# Mutating a minibinder against pyruvate synthase subunit PorC

PorC is a subunit of pyruvate synthase, an enzyme that interconverts pyruvate and acetyl-CoA. The site considered here includes a glycine-rich loop, a largely hydrophobic loop and a neighboring stretch bearing arginine and lysine side chains.

The target sequence: MKEIRIHGRGGQGAVTAADIIAIAAFYDGKYCQSFPFFGTERRGAPVTAFARIDDKPIRVRCQIYEPDYVIVQDPTLLDVIDVAKGLKKEGMVIVNTEKSPEELKLETKARIKTINATKIALECLGVPIVNTSMVGAFSAATKEISLESLKKAIKKRFSEKLAEKNIKAVETAYNIMEAQL

The starting design, a helical minibinder of 92 residues: NKKLEEFKELVLDFAEIRMEMKVDDAGPEEKEKKEKEYEIFKENKDEIKKELSKFEKIEDFDDFIKKVLKKNFPEFIVETFKKVIFEMLVNN

Predicted structure:
Amino acid sequence: MKEIRIHGRGGQGAVTAADIIAIAAFYDGKYCQSFPFFGTERRGAPVTAFARIDDKPIRVRCQIYEPDYVIVQDPTLLDVIDVAKGLKKEGMVIVNTEKSPEELKLETKARIKTINATKIALECLGVPIVNTSMVGAFSAATKEISLESLKKAIKKRFSEKLAEKNIKAVETAYNIMEAQL
Amino acid sequence: NKKLEEFKELVLDFAEIRMEMKVDDAGPEEKEKKEKEYEIFKENKDEIKKELSKFEKIEDFDDFIKKVLKKNFPEFIVETFKKVIFEMLVNN
């Protein structure tokens, strides 16, 4: 079983990103689930979403306390919450930032990856909606979902024209992350 | 022209996506409010699209916000479109 935790702010689409991961895993022939977790609710407050992927049926629905992977959509969260809490030392955290992993000074034994998904979203979509770009980076860095299945998930989720732009963003993020490996 | 019509279509699509993501990301205390806001957006989408189709220049977007959206629609719709339009204009 692989467990993914996604951090964002309200309205940044962390829950949508978890759903897209789950749909892509389903297209890859895996069992999957996605669900939100809401703590103290305020506008702009941190939002957490979860996905699970396994080759076997998934019977648990509780919160993810020890993720294999963490995705951080908004780097301002690094100053507010411990995004690496419970992250396995063999795991990975992927952060939307223009900074290098070393510049983040994030305290974890897990691998730290960065991508400027905001730049990718602005270039491909014209708006800083970063969630699909972050899933593209996740696909490349972890190989837990295929790029092909991710594109299918996007085509199902969005209108034809918007899907086309999001696929370009995802492919761009995938290629940039893959070149860092 | 073709680029202007694409811009108008994307403004609507991104506004709808932002409304949907606000619902999905809303906690239990705000979920009902955000769902009602999204339903109101969907009920007005065709009228907003019709009004948006009337402008012929990118320079007319300030008038669309001030004279159409602010005059006829709830503030949460106005703010959603204002944000999307501003982001798209700054990055083009």

The binder meets PorC mainly through its first and fourth helices. Each mutant is made from, and compared with, the best design so far, called the template. All structures and binding effects here are computed estimates that still need testing by experiment.

## D13Y and F14H

Both mutations sit in the binder's first helix, where Asp13 touches target Leu162 and Phe14 nestles among target Leu125, Val127, Ile129 and Leu162. The mutant is predicted to bind far worse, and no reliable pose emerges. Polar histidine may suit this hydrophobic patch poorly, though the tyrosine could also be responsible.

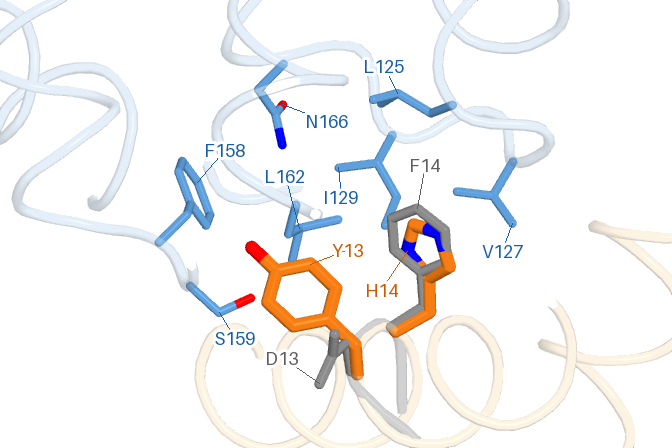
D13Y and F14H overlaid on the template's pose, with old side chains gray, new ones orange and target residues, including Leu125, Val127 and Leu162, blue. In every panel, a dashed line is a polar contact in that particular model; only those that persist from model to model count as bonds in the text.

## F14W and D25H

This mutant enlarges binder Phe14 and replaces Asp25, which hydrogen-bonds from the end of the first helix to the backbone of target Gly11, Gln12, Gly13 and Val15. Computed binding goes down sharply, leaving no trustworthy pose. Backbone NH groups in glycine-rich loops often cradle a carboxylate, which histidine would imitate poorly. Tryptophan may also be too bulky for its patch.

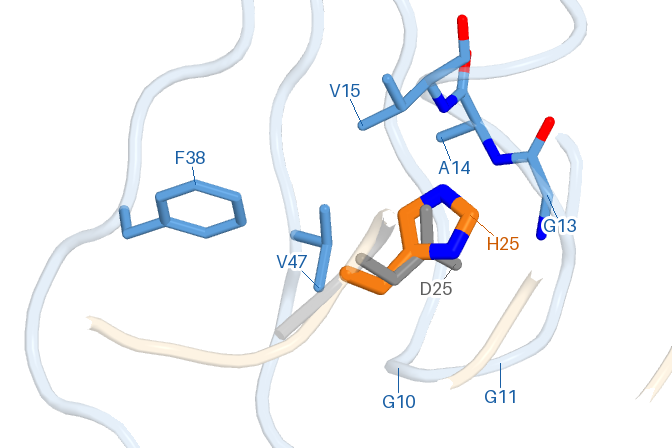
D25H overlaid on the template's pose, beside target Gly10, Gly11, Gly13 and Val15.

## D24M and E30D

Binder Asp24, in the first helix, rests against target Val15 and hydrogen-bonds to Thr16, while binder Glu30, in the second, has no lasting contact. The pair is predicted to be harmful. The binder's placement becomes uncertain, and losing the polar group at position 24 is the likelier cause.

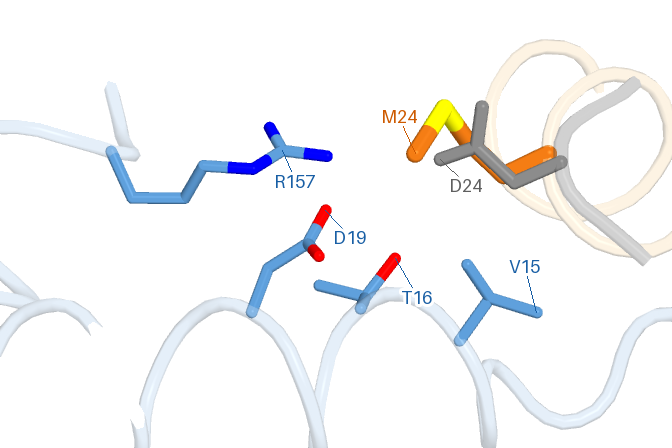
D24M with target Val15, Thr16, Asp19 and Arg157.

## A26Y and E87M

Ala26, in a binder loop, grazes target Phe38, and Glu87, in the binder's fourth helix, leans on target Pro128. The result is a large predicted loss. With no dependable pose, the cause stays open: tyrosine might crowd the loop, or the glutamate might matter.

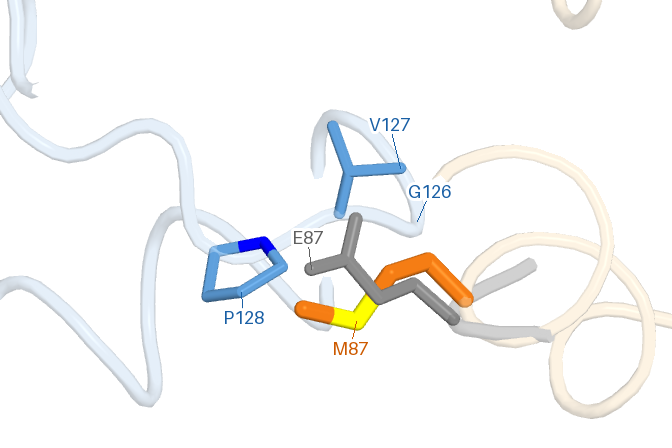
E87M overlaid on the template's pose, near target Gly126, Val127 and Pro128.

## D24W

Here binder Asp24, the partner of target Val15 and Thr16, changes alone. The mutant is far inferior by the score and cannot be placed with confidence. A large aromatic ring probably fits badly where a small, charged side chain sat.

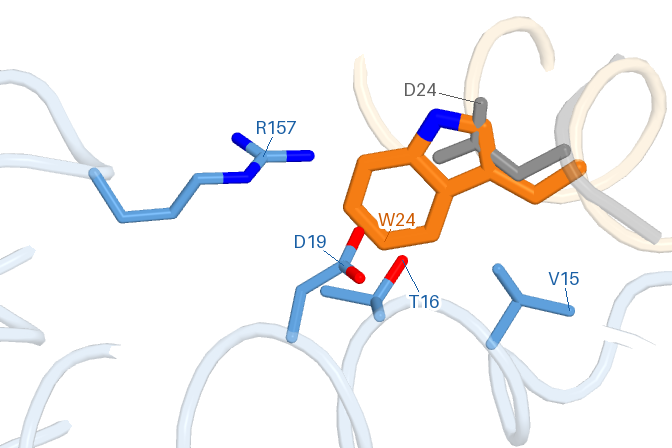
D24W overlaid on the template's pose, near target Val15, Thr16 and Arg157.

## K22E and N91L

Lys22, in the binder's first helix, brushes target Gly11, while Asn91, in its fourth, touches target Leu122. Computed binding goes up, and this mutant becomes the template.

Leu91 lies against target Pro128, and binder Asn92 gains a hydrogen bond to the backbone of target Gly126. Glu22 still only skims Gly11. Leucine plausibly settles the binder's tail against the hydrophobic loop, although this pair cannot separate the two mutations.

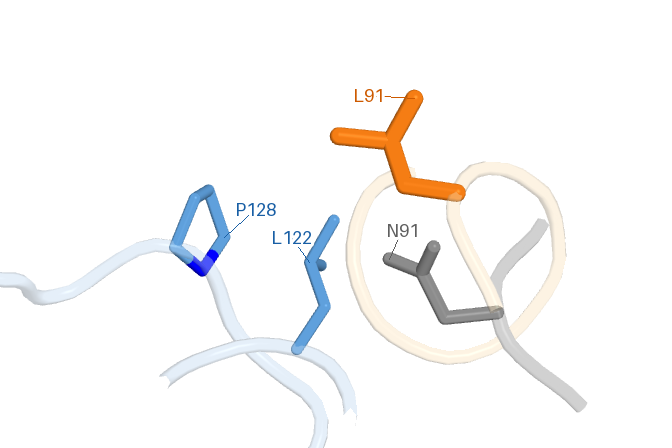
N91L with target Leu122 and Pro128, the old binder overlaid on the new pose.

## F14Y

In this template, binder Phe14 contacts target Leu125, Val127 and Leu162. Adding a hydroxyl is predicted to be helpful, and the mutation is carried forward. Tyr14 keeps those contacts and hydrogen-bonds to the backbone of Leu125. It seems to preserve the ring's fit while reaching a polar partner at the edge of the patch.

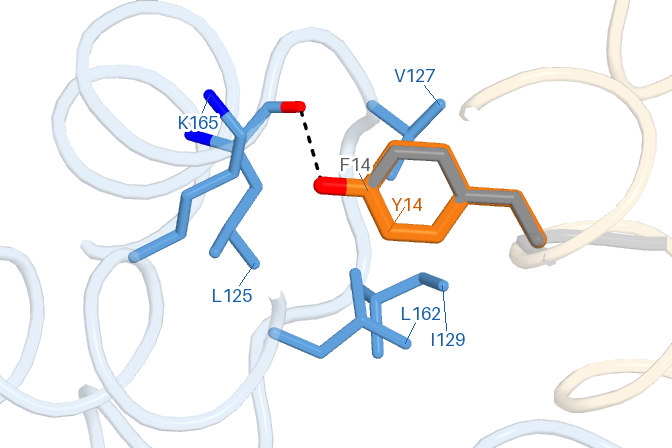
F14Y among target Leu125, Val127, Ile129 and Leu162.

## D13L and I17Q

On the binder's first helix, Asp13 now forms a salt bridge with target Lys161 and touches Leu162. Binder Ile17 meets target Phe158 and Leu162. The mutant is predicted to bind better and takes over as the template.

Leu13 presses against Lys161 and Leu162, Gln17 keeps only Leu162, and binder Glu6 picks up a salt bridge to Lys161. Leucine may cover the lysine's hydrocarbon stem while Glu6 serves its charge, but neither mutation is tested alone.

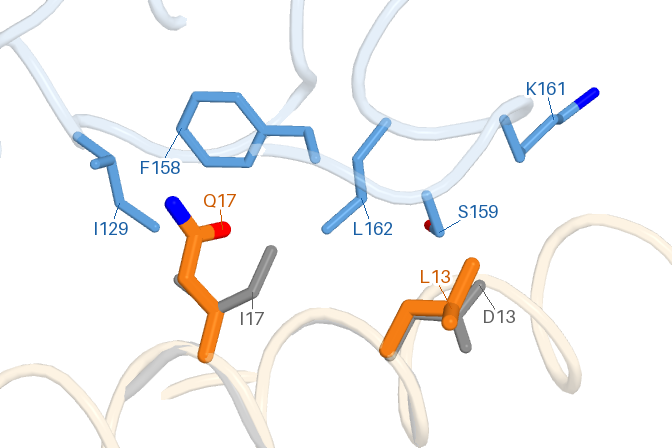
D13L and I17Q with target Phe158, Lys161 and Leu162.

## D24L and D62L

Binder Asp24 now pairs with target Arg157 as well as touching Val15. Asp62, in the binder's third helix, makes no stable contact. This mutant is inferior by the score. Leu24 retains Val15 but loses the salt bridge. Together with the methionine and tryptophan mutants, this suggests that hydrophobic contact cannot replace the carboxylate, though D62L may contribute.

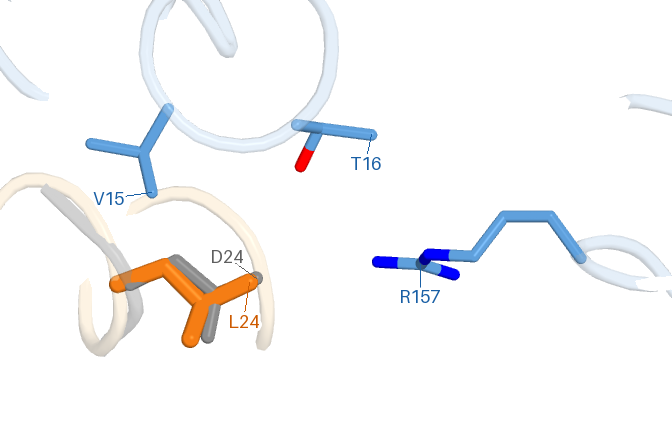
D24L with target Val15, Thr16 and Arg157.

## L91N

This reversion removes binder Leu91, which now spans target Leu122 and Pro128. Computed binding goes down. Asn91 reaches only Leu122, and binder Asn92 loses its hold on target Gly126. The single mutation shows that the prediction favors leucine here, probably because it both covers nonpolar surface and positions its neighbor.

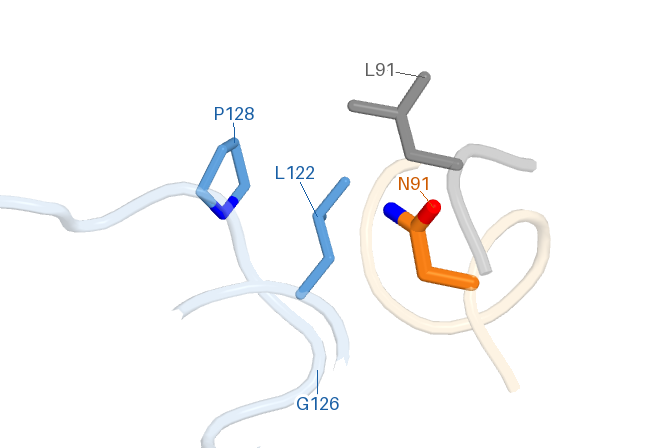
L91N with target Leu122, Gly126 and Pro128.

## R18Q

Arg18, in the binder's first helix, lies along target Ile129. Glutamine is predicted to be harmless but offers no advantage, so the template stays. Gln18 hydrogen-bonds to the backbone of target Gly11 instead, perhaps an even trade.

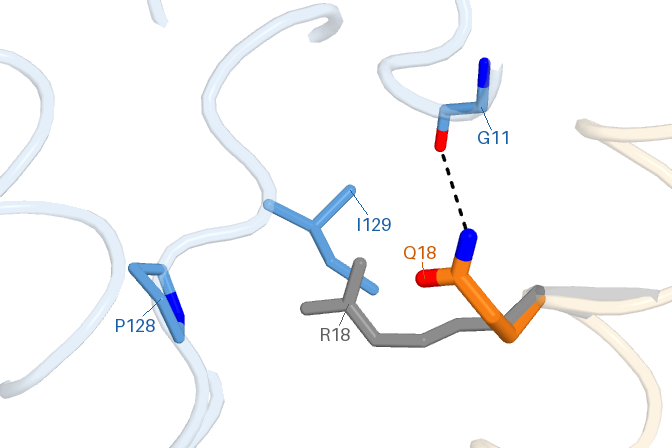
R18Q with target Gly11, Pro128 and Ile129.

## K34L

Lys34, in the binder's second helix, has no persistent target contact in this template. Computed binding is about the same, and the mutation is not kept. Leu34 only grazes target Arg43, and although some contacts shift elsewhere, the position appears peripheral.

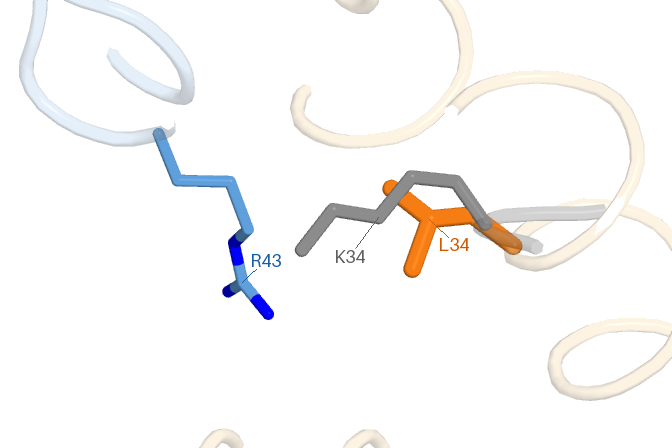
K34L beside target Arg43.

## N92Q

The binder's terminal Asn92 touches target Gly126 and hydrogen-bonds to its backbone. Lengthening it brings no clear predicted gain or loss, so asparagine stays. Gln92 keeps the hydrogen bond, which suggests that either amide will serve.

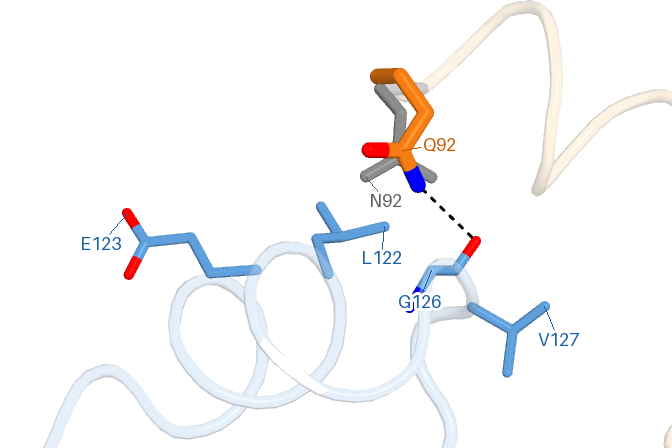
N92Q with target Leu122, Glu123, Gly126 and Val127.

## V84I and L91N

In the binder's fourth helix, Val84 scarcely reaches target Val127, while Leu91 covers target Leu122 and Pro128. The mutant is predicted to bind worse. Ile84 remains marginal, and the contacts from position 91 to Pro128 and from binder Asn92 to target Gly126 vanish again. Binder Arg18 also leaves target Ile129, but the reversion alone could explain the outcome.

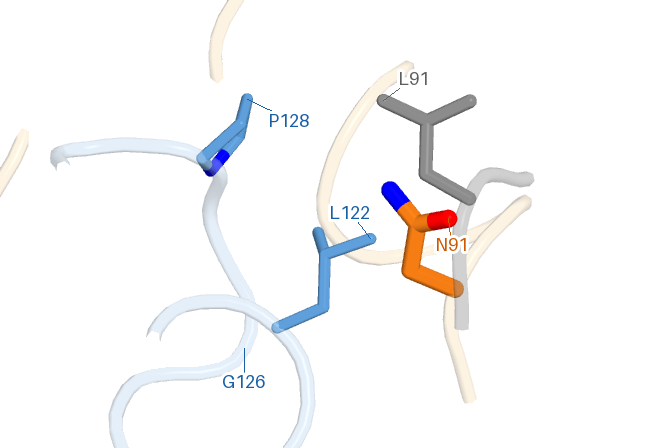
L91N in the double mutant, with target Leu122, Gly126 and Pro128.

## M88R

Met88, also in the binder's fourth helix, rests on target Val127. Arginine is predicted to be harmful. Yet Arg88 touches target Gly126 and Val127 and hydrogen-bonds to the backbone of Leu125, so the contacts alone do not explain the loss. Partly burying a charge may cost more than the new bond returns.

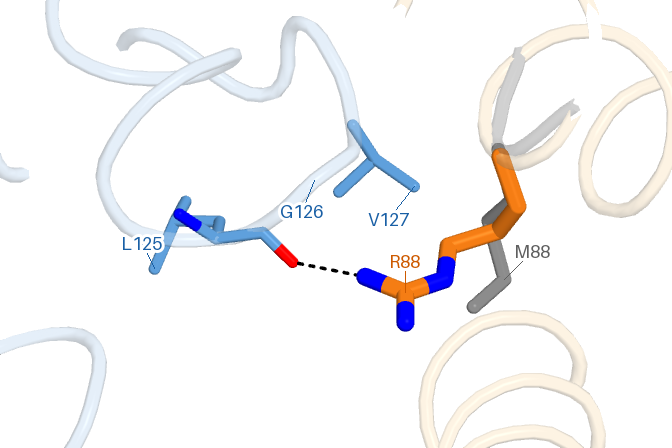
M88R with target Leu125, Gly126 and Val127.

## F73Y and V90A

Neither Phe73, in a binder loop, nor Val90, in its fourth helix, consistently touches PorC. Computed binding holds roughly level, and the template is unchanged. The new side chains make no lasting contact either, which is probably why they matter little.

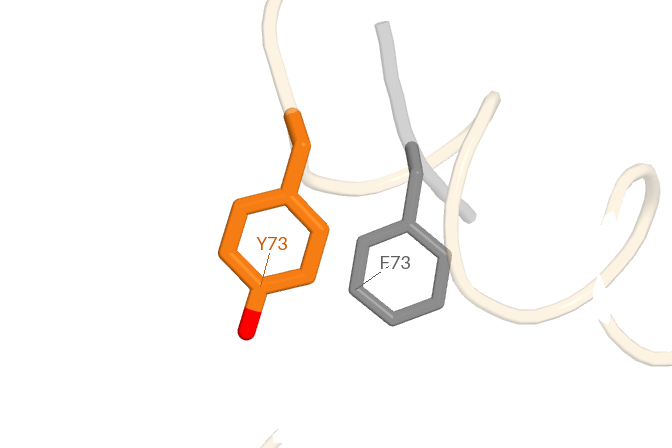
F73Y, with no target residue close enough to draw.

## The resulting design

The best design carries D13L, F14Y, I17Q, K22E and N91L. It is predicted to bind far better than the starting design, with a confidently modelled interface.

Its sequence: NKKLEEFKELVLLYAEQRMEMEVDDAGPEEKEKKEKEYEIFKENKDEIKKELSKFEKIEDFDDFIKKVLKKNFPEFIVETFKKVIFEMLVLN

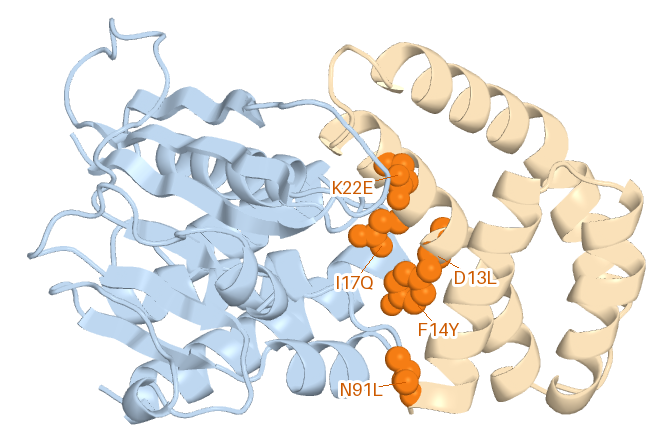
The whole final complex, with the target pale blue, the binder pale orange and side chains that differ from the start as orange spheres.

## What PorC wants from a binder

The predictions favor small acidic side chains at the end of the first helix. Binder Asp25 engages the backbone of the glycine-rich loop, and Asp24 pairs with target Arg157. Every hydrophobic replacement tried at position 24 comes with a predicted loss. The case for Asp25 rests mainly on its contacts, since it changes only alongside another mutation.

At binder position 14, tyrosine is preferred, with its ring against target Leu125, Val127 and Leu162 and a hydrogen bond to the backbone. Histidine and tryptophan fare poorly, though only double mutants test them. Nearby, binder Leu13 and Gln17 are favored as a pair, while Glu6 meets the charges of target Lys161 and Lys165.

On the fourth helix, the predictions favor nonpolar side chains: Met88 against target Val127, and Leu91 against target Leu122 and Pro128. They argue against arginine at 88 and asparagine at 91, while binder positions 18, 34 and 92 tolerate the alternatives tried.